Designing a minibinder against an actinomycete DUF5753 protein

The target is a DUF5753 domain-containing protein from Actinomycetes.

Target sequence: MGYQVIAQPDGERFAIFCGNTDTFVVWDATRSEVVAYFTELDGPRAAANADRILDLVRAGKQRQAYAQFALTWEQATQLDREHDGEFTAESTD

Starting binder: QSYREIAREQLREMQRLFRALLREARRKGVNVVAVIAAPPMRAFHEAVRLHDKVIEGKASRRERDEAFRLVDEANRNTRNLIRRIAAL

All structures and binding outcomes here are computational predictions, and none has been measured.

1. The first candidate combines Arg19Lys and Val33Ala. Binder Arg19 hydrogen-bonds to the backbone of target Phe24, lies across Val25, Val26 and Trp27, and forms a salt bridge with Glu86; binder Val33 touches target Ser32 and Glu33. Predicted binding is weaker. Lysine keeps the backbone bond but loses target Glu86 and Val26, while alanine falls short of Ser32. Either shortened side chain could be responsible.

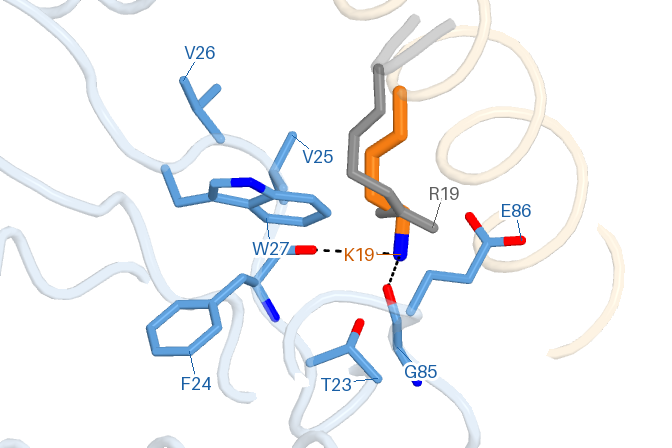
Arg19Lys near target Phe24, Trp27 and Glu86, with the old side chain gray, the new one orange and target residues blue. The close-ups each come from a single predicted structure, whose polar contacts are dashed; some don't hold up in repeat predictions, and the text doesn't count them.

2. Leu11Tyr replaces a first-helix leucine that rests against target Thr21. This candidate is a poorer predicted binder. The tyrosine adds a contact with target Cys18 and a hydrogen bond to Tyr3, but binder Gln15 and Asp52 lose their packing on target Val25 and Tyr3, respectively. The larger ring may disturb its neighbors.

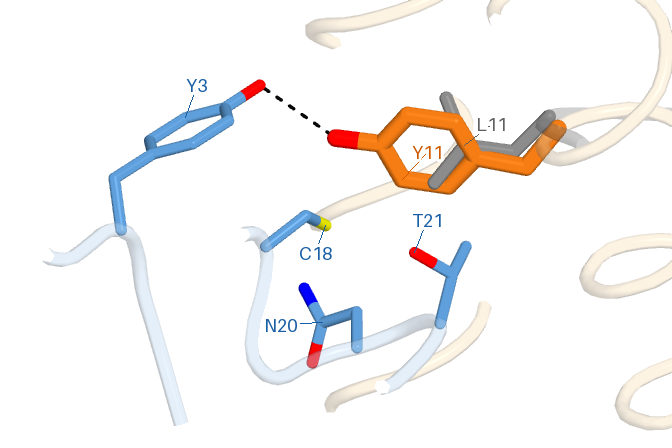
Leu11Tyr beside target Tyr3, Cys18 and Thr21.

3. Arg19Asn changes the arginine that pairs with target Glu86, and Arg49Tyr changes one that only grazes target Leu41. The predicted effect is negative. Tyrosine finds target Pro44, Arg45 and Ala48, and asparagine bonds to the backbone of target Val25, but the salt bridge is gone. That loss may outweigh the gains, although the edits are not separated.

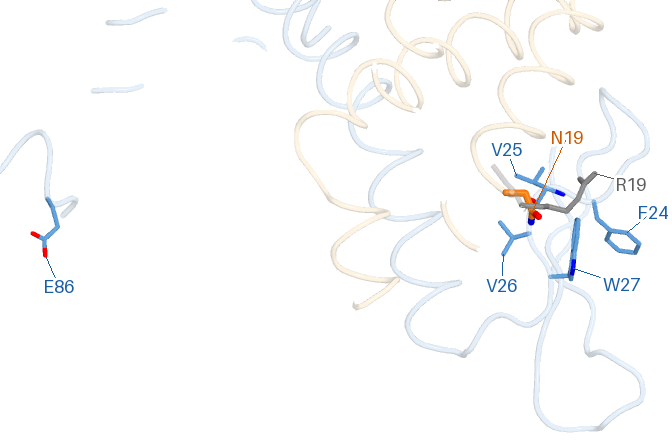
Arg19Asn with target Val25, Trp27 and Glu86.

4. Next come Gln15Glu and Ile36Glu. Binder Gln15 hydrogen-bonds to target Thr21 and touches Val25, while binder Ile36 sits against target Glu33 and Ala36. Predicted binding is far weaker, and the model cannot place the binder reliably. Trading a hydrophobic contact for a carboxylate beside target Glu33 could well be repulsive, but either edit may contribute.

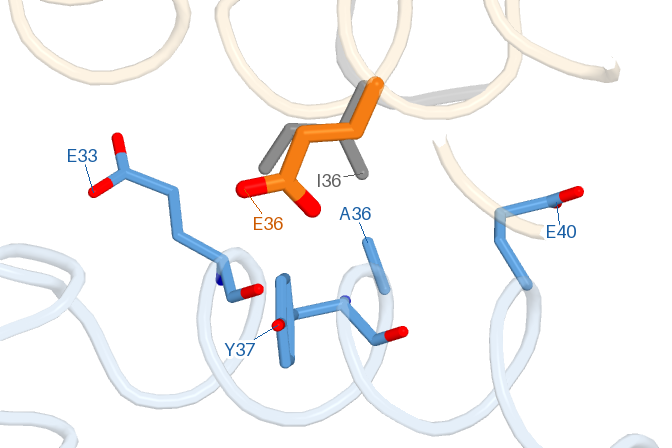
Ile36Glu, overlaid on the earlier design's pose, near target Glu33, Ala36 and Glu40.

5. This candidate pairs Gln15Glu with Arg12Glu. Besides the glutamine's contacts with target Thr21 and Val25, this puts in play the arginine's hydrogen bonds to the backbone of target Thr21 and His83. The pair is expected to reduce affinity. Binder Glu15 keeps the glutamine's contacts, but Glu12 loses the backbone bonds, plausibly because a carboxylate cannot donate to carbonyls. The milder penalty here hints that Ile36Glu matters in candidate 4.

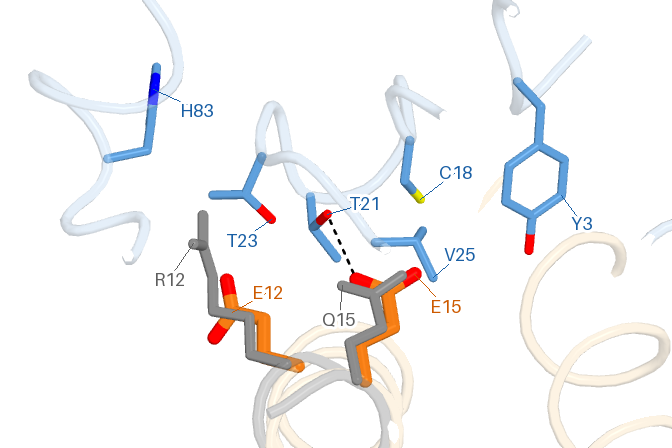
Gln15Glu and Arg12Glu near target Thr21, Val25 and His83.

6. Arg19His alone alters the residue spanning target Phe24 to Trp27 and Glu86. Predicted binding is weaker. Histidine bonds to the target backbone at Phe24 and Val25 and still touches Glu86, but makes no salt bridge. Lysine, asparagine and histidine all lose that bridge and the target Val26 contact, suggesting that this site needs arginine's reach as well as its charge.

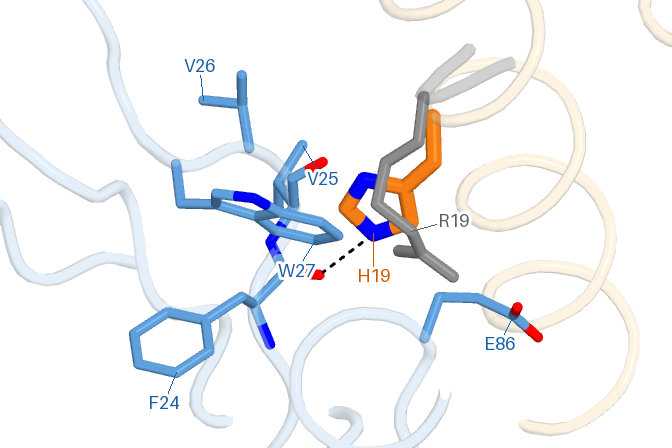
Arg19His beside target Phe24, Val25, Trp27 and Glu86.

7. His45Phe changes a third-helix residue that leans on target Glu40. The result is a better predicted binder and becomes the best design so far. Phenylalanine keeps that contact and extends to target Tyr37 and Leu41, while binder Arg49 gains a bond to the backbone of target Glu40. A nonpolar ring probably suits this aromatic and aliphatic patch better than an imidazole.

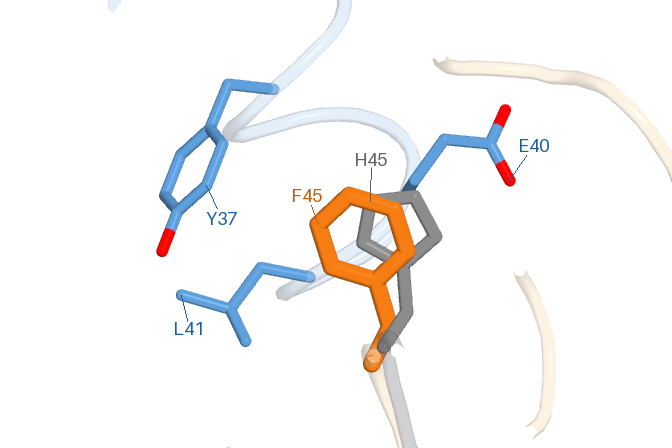
His45Phe with target Tyr37, Glu40 and Leu41.

8. Gln15Phe, Ala37His and Ile55Leu are tried together. The glutamine contacts target Thr21 and Val25, the alanine hardly reaches Glu40, and the isoleucine touches Asn20. Predicted binding is essentially unchanged, so the edits are not kept. Phenylalanine covers target Cys18, Thr21 and Val25, histidine bonds to Glu40, and leucine stays on Asn20. Binder Arg12 and Arg26 each lose a hydrogen bond to the target backbone, which may offset the gains.

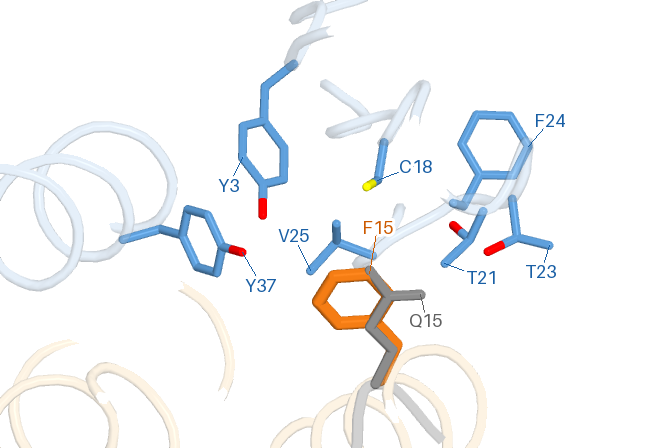
Gln15Phe among target Cys18, Thr21 and Val25.

9. Val35Ile, Thr78Ile and Asn80Arg alter binder residues with no lasting target contact. The predicted effect is neutral, and the best design so far stands. The replacements also stay clear of the target, which probably explains the indifference.

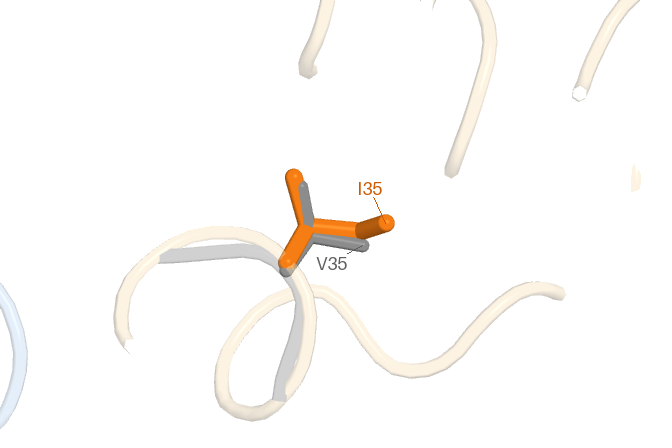
Val35Ile, with no target residue near enough to draw.

10. Ala37His now appears alone, replacing the alanine at the fringe of target Glu40. Predicted binding is about the same, and the edit is not kept. Histidine touches target Ala36 and Thr39 and hydrogen-bonds to Glu40, while binder Val33 loses target Ala36. The new bond may do little more than replace bonds to water.

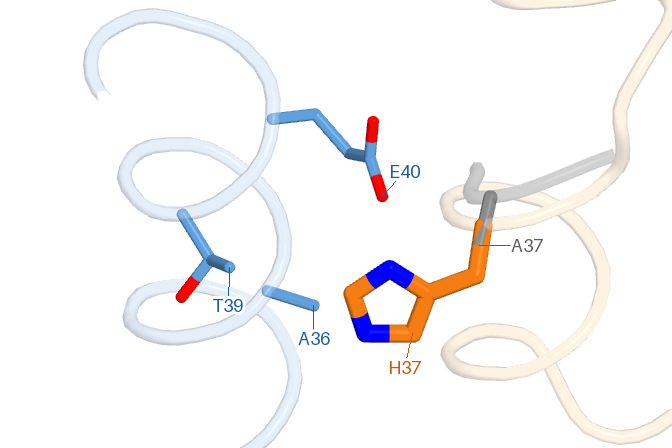
Ala37His beside target Ala36, Thr39 and Glu40.

11. Gln15Phe is combined with Phe44Tyr. Binder Gln15 lies on target Thr21 and Val25, and binder Phe44 only brushes target Tyr37. The pair is expected to enhance affinity, and both edits enter the best design so far. Binder Phe15 covers target Cys18, Thr21 and Val25, while Tyr44 both packs against and hydrogen-bonds to target Tyr37. Since Gln15Phe also occurs in the neutral candidate 8, the new hydroxyl is an attractive explanation, but neither edit is tested alone.

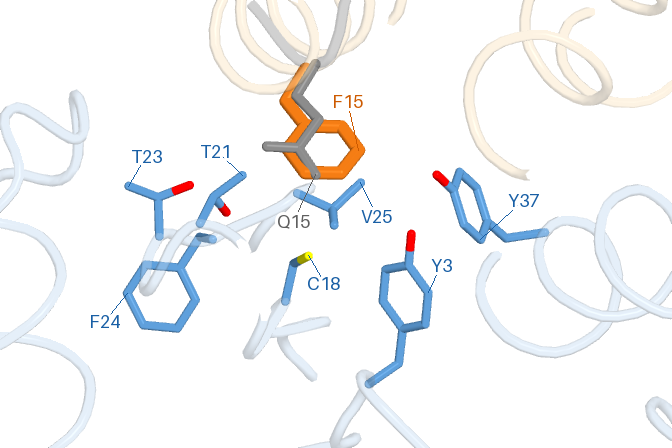
Gln15Phe with target Cys18, Thr21, Val25 and Tyr37.

12. Arg8Glu and Leu11Asn change neighboring first-helix residues. Both touch target Thr21, and the arginine also bonds to the backbone of target Asn20. This candidate is a much poorer predicted binder. Both replacements make only glancing contact, and binder Phe15 loses target Thr21 too. Removing a hydrogen-bond donor and a hydrophobic side chain together seems to loosen the hold on this loop.

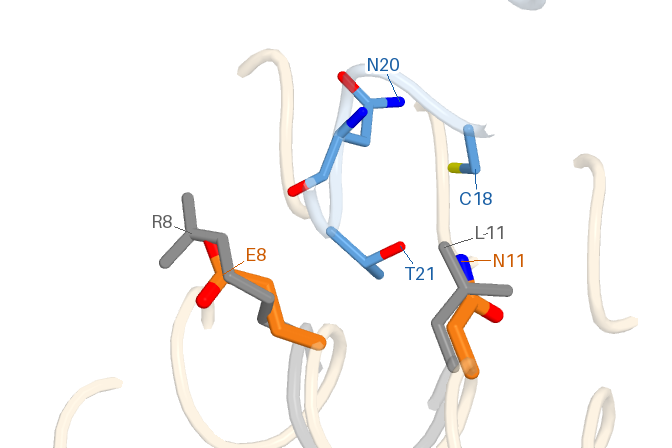
Arg8Glu and Leu11Asn near target Asn20 and Thr21.

13. The edits are Phe15Leu, Phe18Tyr and Arg49Leu. Binder Phe15 covers target Cys18, Thr21 and Val25, Phe18 touches target Val25 and Tyr37, and Arg49 bonds to the target backbone at Glu40 and Leu41. The predicted effect is negative. Tyrosine preserves the ring's contacts, but Leu15 misses target Thr21, and Leu49 touches target Leu41 without bonding. Lost coverage and lost hydrogen bonds could both contribute.

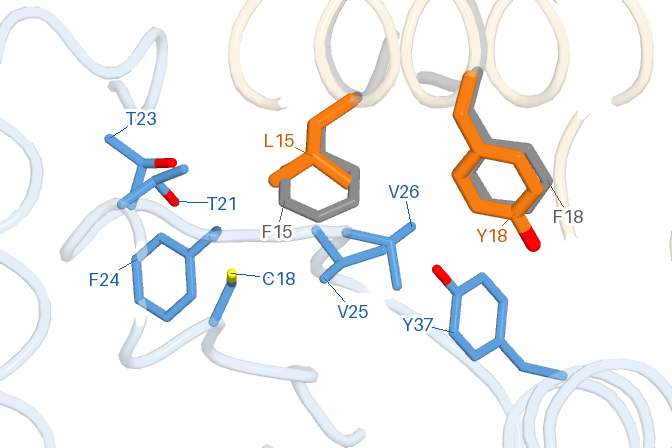
Phe15Leu and Phe18Tyr near target Cys18, Thr21, Val25 and Tyr37.

14. Phe15Ile comes with Val33Leu and Val48Phe. The phenylalanine spans target Cys18, Thr21 and Val25; binder Val33 touches target Ser32, Glu33 and Ala36; and binder Val48 meets target Leu41. Predicted binding is far weaker. Isoleucine loses target Thr21 and leucine loses Ala36, while the new phenylalanine reaches Tyr3 and Val25. That ring might crowd the interface, but the contacts alone do not explain so large a drop.

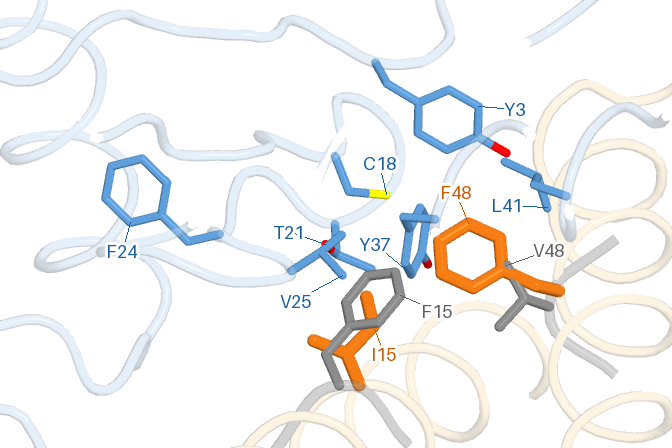
Phe15Ile and Val48Phe among target Tyr3, Cys18, Val25 and Leu41.

15. This candidate carries Leu22Phe, Ala37His and Pro40Asp. The leucine just skims target Val26, the alanine skims target Glu40, and the proline makes no consistent contact. Predicted binding is stronger, and all three edits join the best design so far. Phenylalanine spreads over target Val26, Asp28, Ala29 and Glu33, histidine again bonds to Glu40, and aspartate stays off the target. With Ala37His neutral earlier, the ring's broader coverage is the likeliest cause, though it is not isolated.

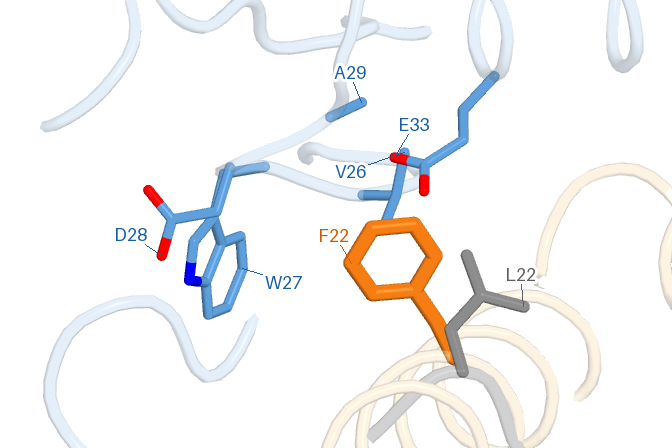
Leu22Phe with target Val26, Asp28, Ala29 and Glu33.

16. Phe22Leu, His37Lys and Arg64Val are made together. Binder Phe22 covers target Val26, Asp28, Ala29 and Glu33, binder His37 contacts target Ala36, Thr39 and Glu40, and binder Arg64 has no steady partner on the target. The combination is expected to reduce affinity. Leucine again only skims target Val26, lysine forms a salt bridge with Glu40 but loses Ala36 and Thr39, and valine stays clear. This fits a role for binder Phe22, although the other edits may share in the loss.

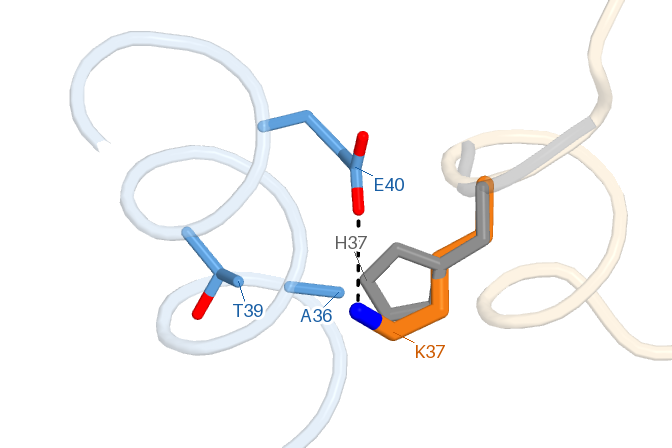
His37Lys beside target Ala36, Thr39 and Glu40.

The best design overall is candidate 15, carrying Gln15Phe, Leu22Phe, Ala37His, Pro40Asp, Phe44Tyr and His45Phe. It is a far better predicted binder than the start, and its interface is modelled with confidence.

Final binder: QSYREIAREQLREMFRLFRALFREARRKGVNVVAVIHAPDMRAYFEAVRLHDKVIEGKASRRERDEAFRLVDEANRNTRNLIRRIAAL

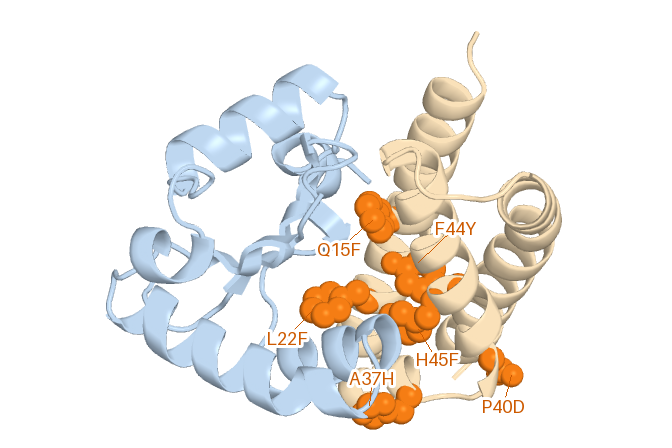
The final complex, with the target pale blue, the binder pale orange and side chains that differ from the start as orange spheres.

Against this target, the predictions favor aromatic side chains over its nonpolar patches. Binder Phe45, on target Tyr37 and Leu41, has the most direct support. Binder Phe15 on target Cys18, Thr21 and Val25, Phe22 near target Val26 and Ala29, and Tyr44 bonding to target Tyr37 are supported only in combination with other edits.

Around these rings, the predictions favor arginines that reach the target backbone, most clearly binder Arg19, which also pairs with target Glu86, and probably Arg8, Arg12 and Arg49. They also favor keeping moderately sized hydrophobic residues at binder positions 11, 33, 36 and 48. Binder position 37 tolerates alanine or histidine.

The changes to avoid are shorter side chains at binder position 19 and tyrosine at 11 and, on evidence from combined edits, glutamate at 8, 12 or 36, aliphatic replacements for Phe15 and a bulky ring at 48. Extra contacts alone do not guarantee stronger predicted binding, especially when they cost existing ones.